Target: HK97 gp10 family phage protein, from Nitrospirota (the sequence may be one domain of it): MTAITEFLRRQKETDSPHRRAQRQKEWLDAVEGLLGHIRSWLVEAQREKLIKIHPDKIKITEENLGTYTAPSLVLTAAGKTVKVKPIGSTIIGADGRVDMESANGTFMFLYIADQHKWVHGIGKQPAEFPDLTENLFTDLLKRSLA
Starting binder, the first baseline: SVYAEIGRTAFVDKQSSRPVLEQVYAGLEEILRRLEAGEYKDLTPEQRAALIAFVKKALDQTERAL

Folding the sequences together gives this model.
């Protein structure tokens, strides 16, 4: 087998339908994980009927992944609405993006696949964008509902 | 802050239109120039190096998407 043939085979395998399906699954699993964390952080507020959490779905179109459905959340509290919406996985500078949208603006969550974590994408941390923790999410939600 | 500038500039879909990607590229180039010129004075040397590496990688990704 020649070196050029081996090189071309590797490139084809990297861009194969199987590899694309695997990347889509990893991205959607990451989104489900994020939404699961948000639900868990809000479980008490939901039980006390201070916030309603409505699951929703959106269509995303990405080159090499096509059009697919991704999960989202609609949060309502005190007559205000906050939407947590996946944007896509083919993002400059990150491995995925989810936006938290409200009348007060948009906060960006970025997926870092190497570390299996989400970070807040509009920063204030000295060295990196801050990890999306319950405390940070709570702060962002308060600002969304203000 | 430099993080706010990066957040407004990067993190765009690679499948965006050419004019959008050209704007991303130009914005990242300006941020890189400022970082390398020693601007954004609140950065430690370690933070500056990490941001330069990040921006260079994002420029490469943007160029490949164009």
């Amino acid at each position: 087998m020649t070196a050029i043939t081996e090189f071309l085979r590797r490139q084809k395998e990297t861009d194969s339908p199987h590899r694309r399906a695997q990347r889509q699954k990893e991205w959607l699993d990451a989104v489900e994980g994020l939404l699961g964390h948000i639900r868990s952080w809000l479980v008490e507020a939901q039980r006390e009927k201070l916030i309603k959490i409505h699951p929703d779905k959106i269509k995303i179109t990405e080159e090499n992944l096509g059009t697919y459905t991704a999960p989202s959340l609609v949060l309502t509290a005190a007559g205000k609405t906050v939407k947590v919406k996946p944007i896509g996985s083919t993002i400059i500078g990150a491995d995925g993006r989810v936006d938290m949208e409200s009348a007060n603006g948009t906060f960006m969550f970025l997926y870092i696949a190497d570390q299996h974590k989400w970070v807040h994408g509009i920063g204030k941390q000295p060295a990196e964008f801050p990890d999306l923790t319950e405390n940070l999410f709570t702060d962002l939600l308060k600002r969304s509902l203000a | 802050s430099v993080y706010a500038e990066i957040g407004r500039t990067a993190f765009v879909d690679k499948q965006s239109s050419r004019p959008v990607l050209e704007q991303v590229y130009a914005g990242l180039e300006e941020i890189l120039r400022r970082l390398e010129a020693g601007e954004y004075k609140d950065l430690t040397p370690e933070q500056r190096a990490a941001l330069i590496a990040f921006v260079k990688k994002a420029l490469d990704q943007t160029e490949r998407a164009l």

Every structure and outcome below was computed by a structure prediction model, and none has been checked by experiment.

## Candidate 1: p.Ala10Leu/p.Phe11His

Both substitutions fell in the binder's first loop. Ala10 made only slight contact with target Ile92. Phe11 lay against target Ile91, Gly93, Ala94, Met108, Leu110 and Phe129, while its backbone hydrogen-bonded with the backbone of Ile92 and with Arg97.

Curator note: with p.Ala10Leu/p.Phe11His in place, the binder was predicted to bind the target much worse. The baseline stayed. The model could not place this candidate reliably, so there were no new contacts to read. Histidine is more polar than phenylalanine and probably suited the greasy surroundings less well, though the larger residue at 10 may have contributed.

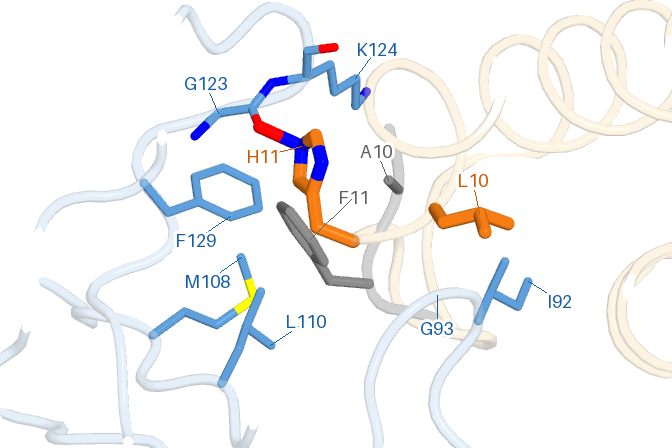
p.Ala10Leu/p.Phe11His, with the old side chains in gray, the new ones in orange and target residues including Ile92, Met108, Leu110 and Phe129 in blue. In every panel, a dashed line is a polar contact in that particular model; only those that persist from model to model count as bonds in the text.

## Candidate 2: p.Ser1Asn/p.Gln47Lys

Ser1, in the loop at the binder's start, just reached target Gly123. Gln47, on the third helix, rested against target Pro126 and Ala127, and its side chain hydrogen-bonded to the backbone of Pro126.

Carrying p.Ser1Asn/p.Gln47Lys, the binder was predicted to form a stronger interaction with the target than the baseline did. Both substitutions were carried forward into a new baseline. Asn1 now lightly met target Gln125, and Lys47 had only slight contact with target Glu128, having given up the hydrogen bond. The gain is therefore not obvious from the contacts; lysine's positive charge near a glutamate may have helped.

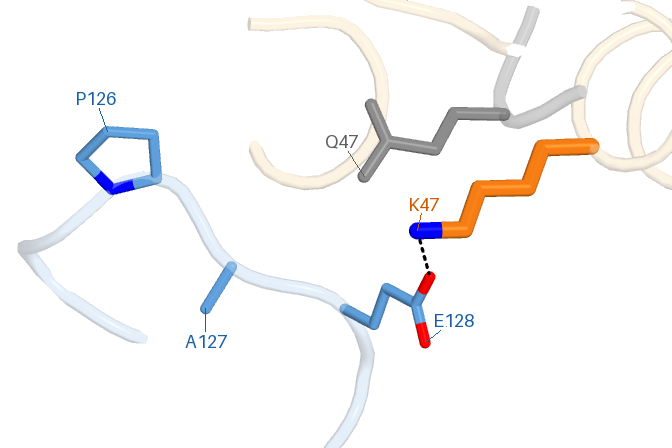
p.Gln47Lys near target Pro126, Ala127 and Glu128.

## Candidate 3: p.Gly7Pro/p.Leu21Phe

Gly7, on the first helix, grazed target Met108, Gly121, Ile122 and Phe129. Leu21, on the second helix, was at the edge of contact with target Ile92.

Change: p.Gly7Pro/p.Leu21Phe. Effect on the binder's predicted hold on the target: much looser. The baseline was kept. No dependable placement emerged, so the contacts of Pro7 and Phe21 are unknown. Proline often disrupts a helix, and both new side chains are bulkier than the old ones; either change could have been responsible.

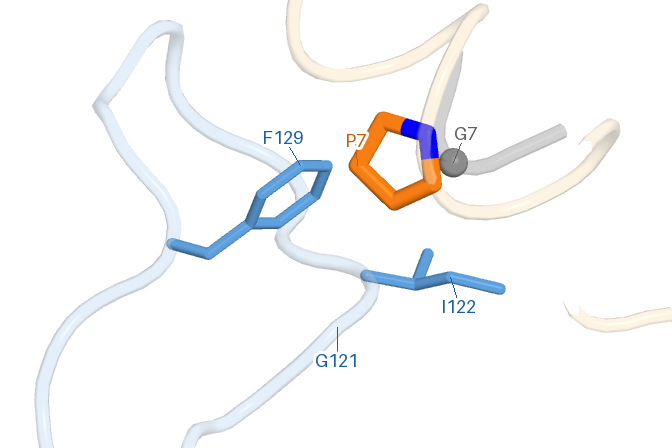
p.Gly7Pro, laid onto the earlier design's pose, near target Gly121, Ile122 and Phe129.

## Candidate 4: p.Phe11Asp/p.Gln61Leu

In the baseline, Phe11 still filled the space beside target Gly93, Ala94, Met108, Leu110 and Phe129, with its backbone bonded to Ile92 and Arg97. Gln61, on the third helix, used its side chain to hydrogen-bond the backbone of target Gly93.

Binding with p.Phe11Asp/p.Gln61Leu was predicted to worsen greatly, and the baseline was unchanged. The model gave no trustworthy position for either new residue. A charged aspartate is a poor match for a largely nonpolar site, which probably mattered, but leucine also cannot replace the glutamine's side-chain hydrogen bond. The pair leaves the two effects unseparated.

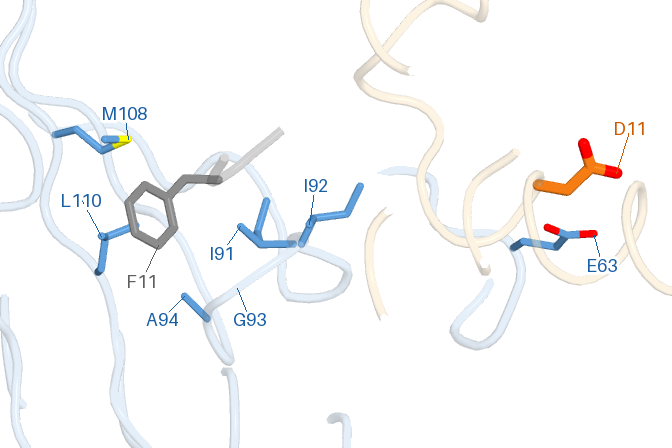
p.Phe11Asp, laid onto the earlier design's pose, near target Ile92, Gly93, Met108 and Leu110.

## Candidate 5: p.Ala10Met/p.Gln15Tyr

Ala10 was again only marginally in contact with target Ile92. Gln15, further along the same loop, lay against target Glu62 and Glu63, and its side chain hydrogen-bonded to the backbones of Thr61 and Glu63.

Affinity annotation (p.Ala10Met/p.Gln15Tyr): a large predicted decline from the baseline, which therefore stood. Here the pose was readable. Met10 settled against Ile92, while Tyr15 touched Glu63 and Thr90 and hydrogen-bonded with Asn64. The loss of glutamine's two backbone hydrogen bonds may have outweighed these new contacts, since tyrosine is larger and offers different polar chemistry.

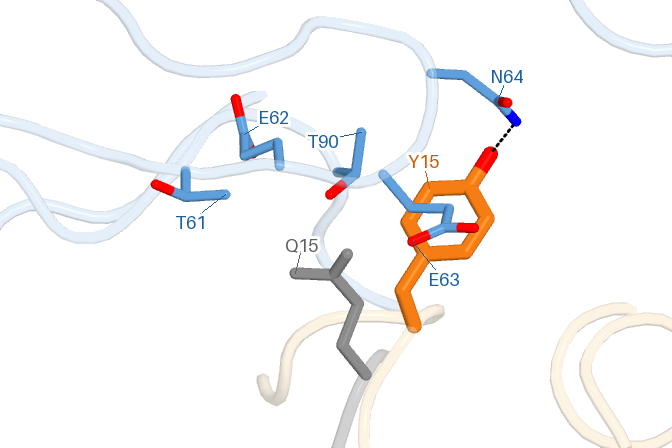
p.Gln15Tyr near target Thr61, Glu62, Glu63, Asn64 and Thr90.

## Candidate 6: p.Ile6Val/p.Lys47Met

Ile6, on the first helix, sat against target Phe129. Lys47, on the third helix, had slight contact with target Glu128.

According to the prediction, the p.Ile6Val/p.Lys47Met variant bound the target much worse than the baseline, so neither substitution was kept. Val6 now only skimmed Phe129. Met47 lay against Pro126, and binder Tyr3 also gained contact with that proline. Valine's smaller side chain plausibly covered Phe129 less well, but that modest change does not by itself account for so large a drop.

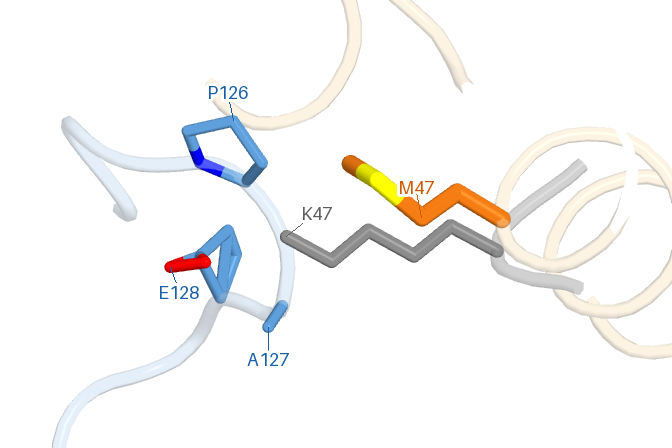
p.Lys47Met near target Pro126, Ala127 and Glu128.

## Candidate 7: p.Asn1Pro/p.Ile6Leu

Asn1 lightly touched target Gln125 from the binder's opening loop, and Ile6 sat against target Phe129 from the first helix.

Curator note: with p.Asn1Pro/p.Ile6Leu in place, the binder was predicted to bind the target worse. The baseline remained in use. Neither Pro1 nor Leu6 kept a consistent contact with the target. Leucine matches isoleucine in size and greasiness but has a different shape, so the fit against Phe129 may be sensitive to branching. Proline also removed asparagine's polar side chain, and the two causes cannot be separated.

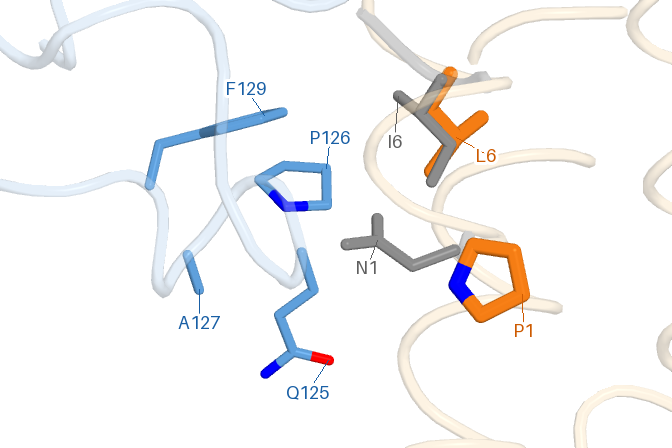
p.Asn1Pro/p.Ile6Leu near target Gln125, Pro126, Ala127 and Phe129.

## Candidate 8: p.Phe11Met/p.Leu21Met

Phe11 occupied the nonpolar site formed by target Gly93, Ala94, Met108, Leu110 and Phe129, and its backbone bonded with Ile92 and Arg97. Leu21, on the second helix, only brushed target Ile92.

Carrying p.Phe11Met/p.Leu21Met, the binder was predicted to form a much weaker interaction with the target than the baseline did, and the baseline held its place. The predicted arrangement was too uncertain to assign contacts to either methionine. Methionine is nonpolar but lacks an aromatic ring, so greasiness alone may not be enough at position 11. The accompanying change at 21 keeps that inference tentative.

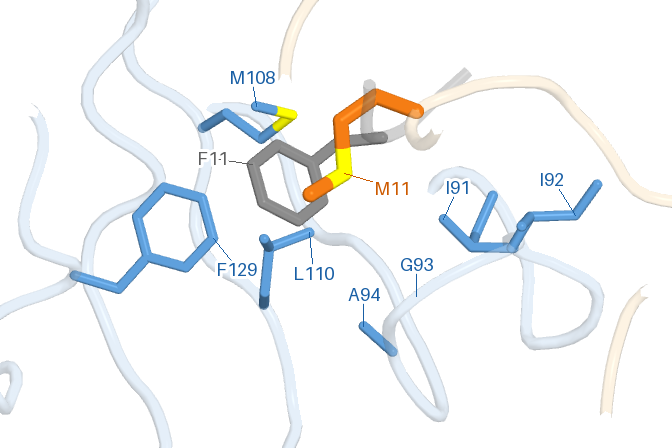
p.Phe11Met near target Ile92, Gly93, Met108, Leu110 and Phe129.

## Candidate 9: p.Leu21Phe/p.Lys47Ala

Leu21 was in marginal contact with target Ile92. Lys47, on the third helix, came just within reach of target Glu128.

Change: p.Leu21Phe/p.Lys47Ala. Effect on the binder's predicted hold on the target: much looser. Both substitutions were dropped. With no reliable pose, the new contacts could not be described. Alanine removes lysine's charge and reach, while phenylalanine adds bulk on the second helix; either could have done harm, and the old residues' faint contacts do not show which mattered more.

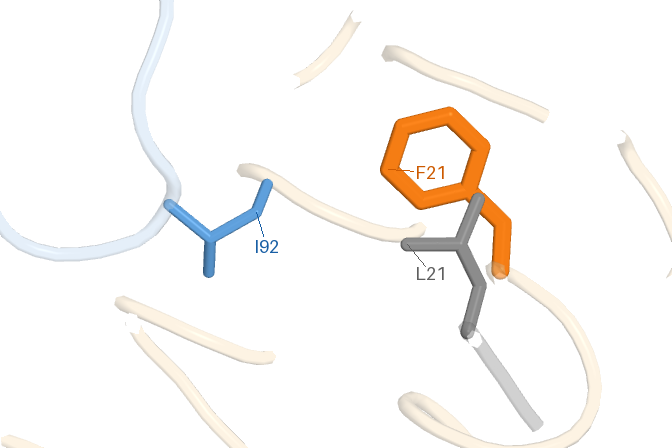
p.Leu21Phe near target Ile92.

## Candidate 10: p.Gly7Ala/p.Ala58Leu

Gly7, on the first helix, lightly met target Met108, Gly121, Ile122 and Phe129. Ala58, on the third helix, made slight contact with target Ile92.

Binding with p.Gly7Ala/p.Ala58Leu was predicted to worsen, and the baseline was retained. Ala7 kept its light contacts except the one with Phe129. Leu58 lay firmly against Ile92, which binder Lys14 also now touched. Elsewhere, Tyr3 lost Phe129, Phe11 lost Ala94 and Phe54 lost Gly93. Even alanine's small added bulk at 7 may have disturbed a close approach, although the pair does not prove it.

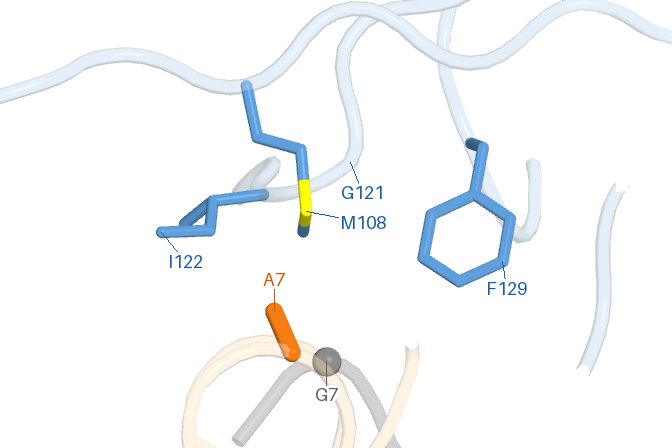
p.Gly7Ala near target Met108, Gly121, Ile122 and Phe129.

## Candidate 11: p.Asn1Leu/p.Val12Ile

Asn1 had a light contact with target Gln125. Val12, beside Phe11 in the loop, paired with target Ile92 through a hydrogen bond between the two backbones.

Affinity annotation (p.Asn1Leu/p.Val12Ile): a large predicted decline from the baseline, which was left as it was. The binder shifted on the target. Ile12 kept the backbone bond and added side-chain contact with Ile92, but Leu1 held no consistent contact. Lys14 gained Ile92 and Phe54 gained Pro126, while Tyr3 lost Glu128 and Phe129, and Ile6 lost Phe129. Isoleucine's extra size may have helped displace the binder, though Leu1 could also have contributed.

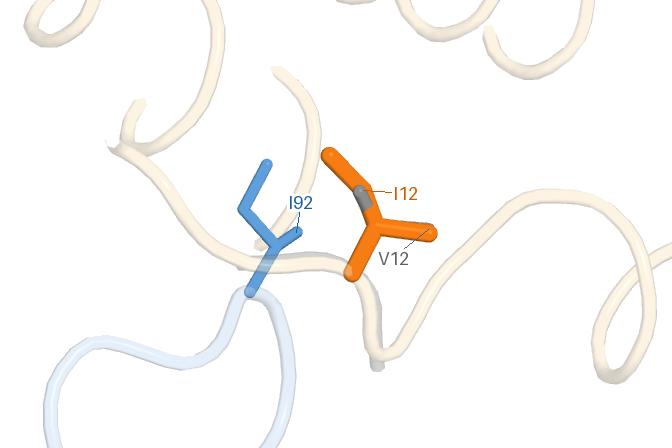
p.Val12Ile near target Ile92.

## Candidate 12: p.Tyr3Glu/p.Leu21Arg

Tyr3, on the first helix, lay against target Ala127, Glu128 and Phe129. Leu21, on the second helix, was barely within range of target Ile92.

According to the prediction, the p.Tyr3Glu/p.Leu21Arg variant bound the target much worse than the baseline, and the baseline carried on unchanged. The model did not commit to a placement. Glutamate at 3 would replace an aromatic ring with a negative charge near target Glu128, a likely source of repulsion. Arginine at 21 also put a charge in place of a nonpolar residue, so the blame may be shared.

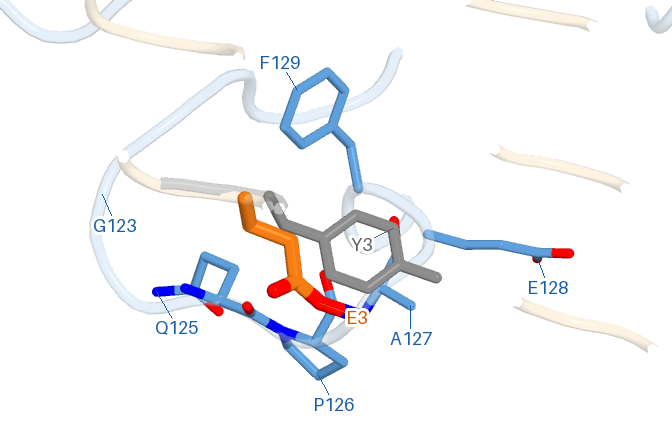
p.Tyr3Glu near target Gln125, Ala127, Glu128 and Phe129.

## Candidate 13: p.Gln15Tyr/p.Gln61Ile

Gln15 lay beside target Glu62 and Glu63, with side-chain hydrogen bonds to the backbones of Thr61 and Glu63. Gln61, on the third helix, held the backbone of target Gly93 in the same way.

Curator note: with p.Gln15Tyr/p.Gln61Ile in place, the binder was predicted to bind the target much worse. Neither was adopted. Tyr15 again touched Glu63 and Thr90 and hydrogen-bonded with Asn64, while Ile61 made only a faint contact with Ile92. Lys14 exchanged Ile91 for Ile92. The likely cost was the loss of the glutamines' hydrogen bonds to the target backbone, which isoleucine's nonpolar side chain cannot make.

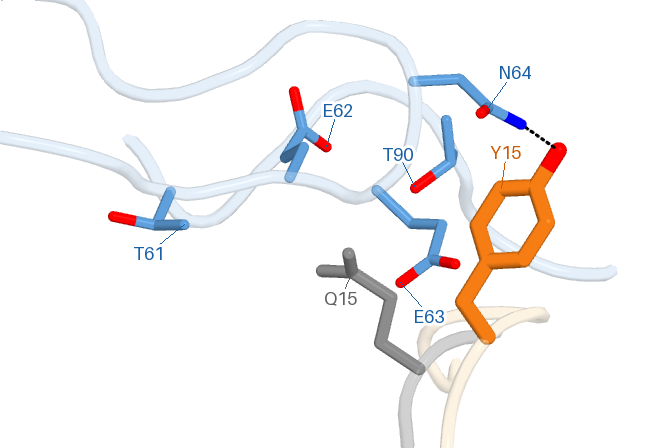
p.Gln15Tyr near target Thr61, Glu62, Glu63, Asn64 and Thr90.

## Candidate 14: p.Asn1Asp/p.Leu21Phe

Asn1 lightly contacted target Gln125, and Leu21 came close to target Ile92 without much contact.

Carrying p.Asn1Asp/p.Leu21Phe, the binder was predicted to form a much weaker interaction with the target than the baseline did. The baseline was not replaced. No pose was certain enough to show what Asp1 or Phe21 touched. Aspartate is close to asparagine in size but adds a negative charge, which may be unwelcome with target Glu128 in the neighborhood. The bulkier Phe21 is an equally open explanation.

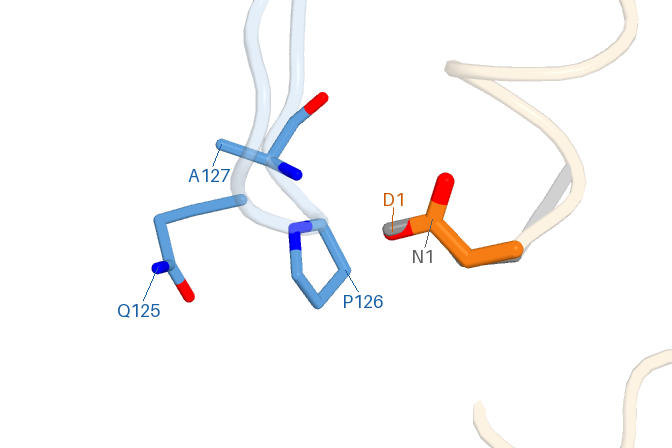
p.Asn1Asp, laid onto the earlier design's pose, near target Gln125, Pro126 and Ala127.

## Candidate 15: p.Asp13Leu/p.Gln15Lys

Asp13, in the first loop, hydrogen-bonded with target Thr90 but placed its negative charge close to that of target Glu62. Gln15 touched Glu62 and Glu63 and hydrogen-bonded to the backbones of Thr61 and Glu63.

Change: p.Asp13Leu/p.Gln15Lys. Effect on the binder's predicted hold on the target: looser. The baseline was preserved. Leu13 lay against Ile87 and Ile91, and Lys15 kept only the bond to Thr61's backbone. Val12 and Lys14 gained contact with Ile92, while binder Thr62 lost it. Losing polar bonds at both positions may have outweighed relief from the like charges at 13.

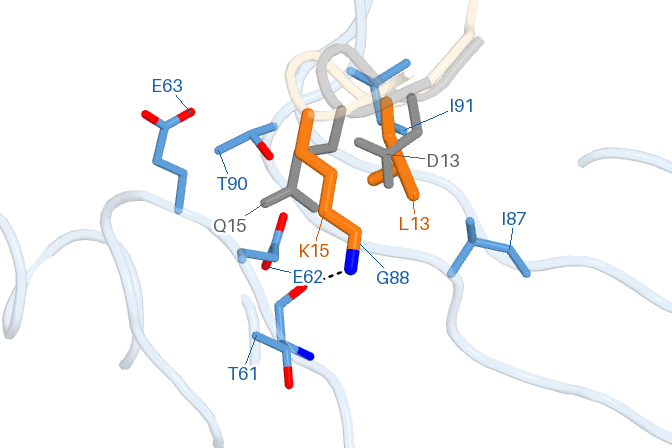
p.Asp13Leu/p.Gln15Lys near target Thr61, Glu62, Glu63, Ile87 and Thr90.

## Candidate 16: p.Phe11Ala/p.Lys47Phe

Phe11 filled the site beside target Gly93, Ala94, Met108, Leu110 and Phe129, with backbone bonds to Ile92 and Arg97. Lys47 made slight contact with target Glu128.

Binding with p.Phe11Ala/p.Lys47Phe was predicted to worsen greatly, and the baseline stayed in place. The model reached no firm pose. Alanine is far too small to cover the same nonpolar surface as phenylalanine, a probable weakness, but Phe47 also discarded a positive charge near Glu128.

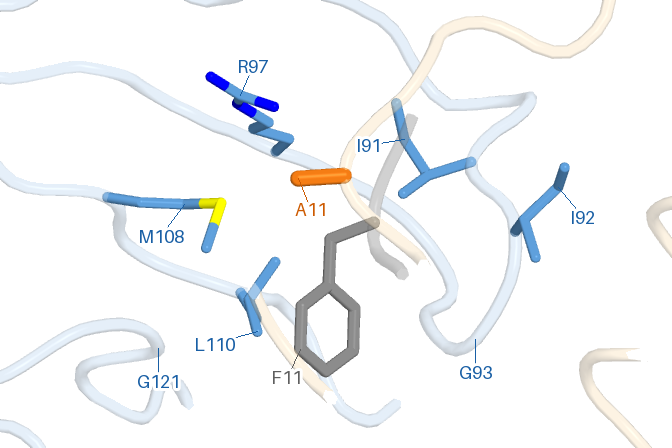
p.Phe11Ala, laid onto the earlier design's pose, near target Ile92, Gly93, Met108 and Leu110.

## Candidate 17: p.Asp13Arg/p.Ala58Leu

Asp13 bonded with target Thr90 while facing the like charge of target Glu62. Ala58, on the third helix, only slightly touched target Ile92.

Affinity annotation (p.Asp13Arg/p.Ala58Leu): a predicted improvement over the baseline. Both substitutions were carried forward. Arg13 lay against Ile87, and Leu58 covered Ile92 and Gly93. Asn1 gained firmer contact with Gln125, and Lys14 gained Ile92; Phe11 lost Ala94, and Gln15 lost side-chain contact with Glu62 and Glu63. Replacing a negative charge with a positive one near Glu62 probably helped, as may Leu58's larger nonpolar surface, but their shares are unknown.

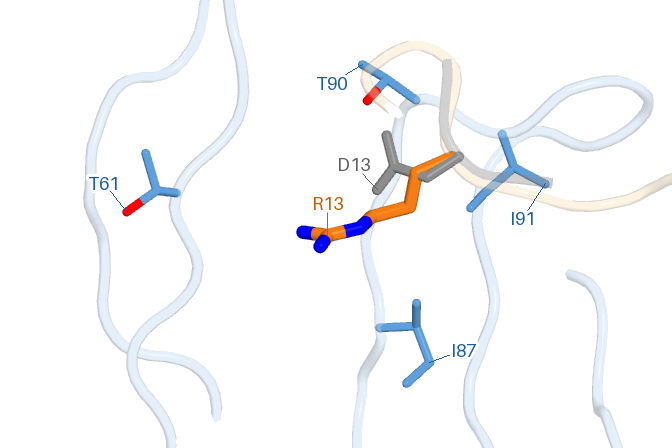
p.Asp13Arg near target Thr61, Ile87, Thr90 and Ile91.

## The overall best

The best candidate combined p.Ser1Asn/p.Asp13Arg/p.Gln47Lys/p.Ala58Leu and was predicted to bind far better than the starting binder. In its confidently modelled interface, Asn1 hydrogen-bonded to the backbone of target Gly123, and Lys47 to that of Pro126.

Final binder: NVYAEIGRTAFVRKQSSRPVLEQVYAGLEEILRRLEAGEYKDLTPEKRAALIAFVKKLLDQTERAL

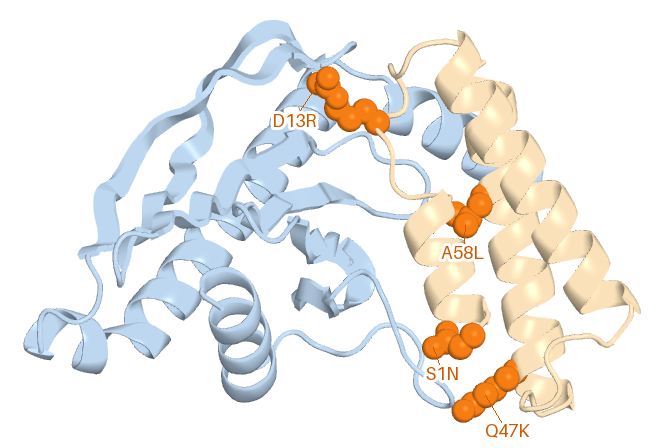
The whole final complex, with the target in pale blue, the binder in pale orange and the side chains that differ from the start as orange spheres.

## What this target wants from a binder

The predictions favor a large aromatic residue at binder position 11, set among target Gly93, Met108, Leu110 and Phe129. Histidine, aspartate, methionine and alanine all came with large losses, though always alongside another substitution. Nearby, Tyr3 and Ile6 are best kept against the Phe129 region, and Gly7 is best left small.

Gln15 and Gln61 appear valuable for their side-chain hydrogen bonds to the target's backbone; no replacement tried at either position accompanied a gain. At 13, arginine looks preferable to aspartate near Glu62, while leucine came with a loss. Leucine at 58 offers useful nonpolar cover for Ile92, but it appeared in both a better and a worse pair, so its value depends on context or on its partner.

At the other edge, asparagine at 1 and lysine at 47 are favored, with proline, leucine and aspartate at 1, and methionine, alanine and phenylalanine at 47, all in losing pairs. Leu21 is best left alone, although its faint contacts do not explain why. The broad advice is to keep the aromatic anchor and the backbone-binding glutamines, avoid negative charge near the target's glutamates, and add bulk only where there is room.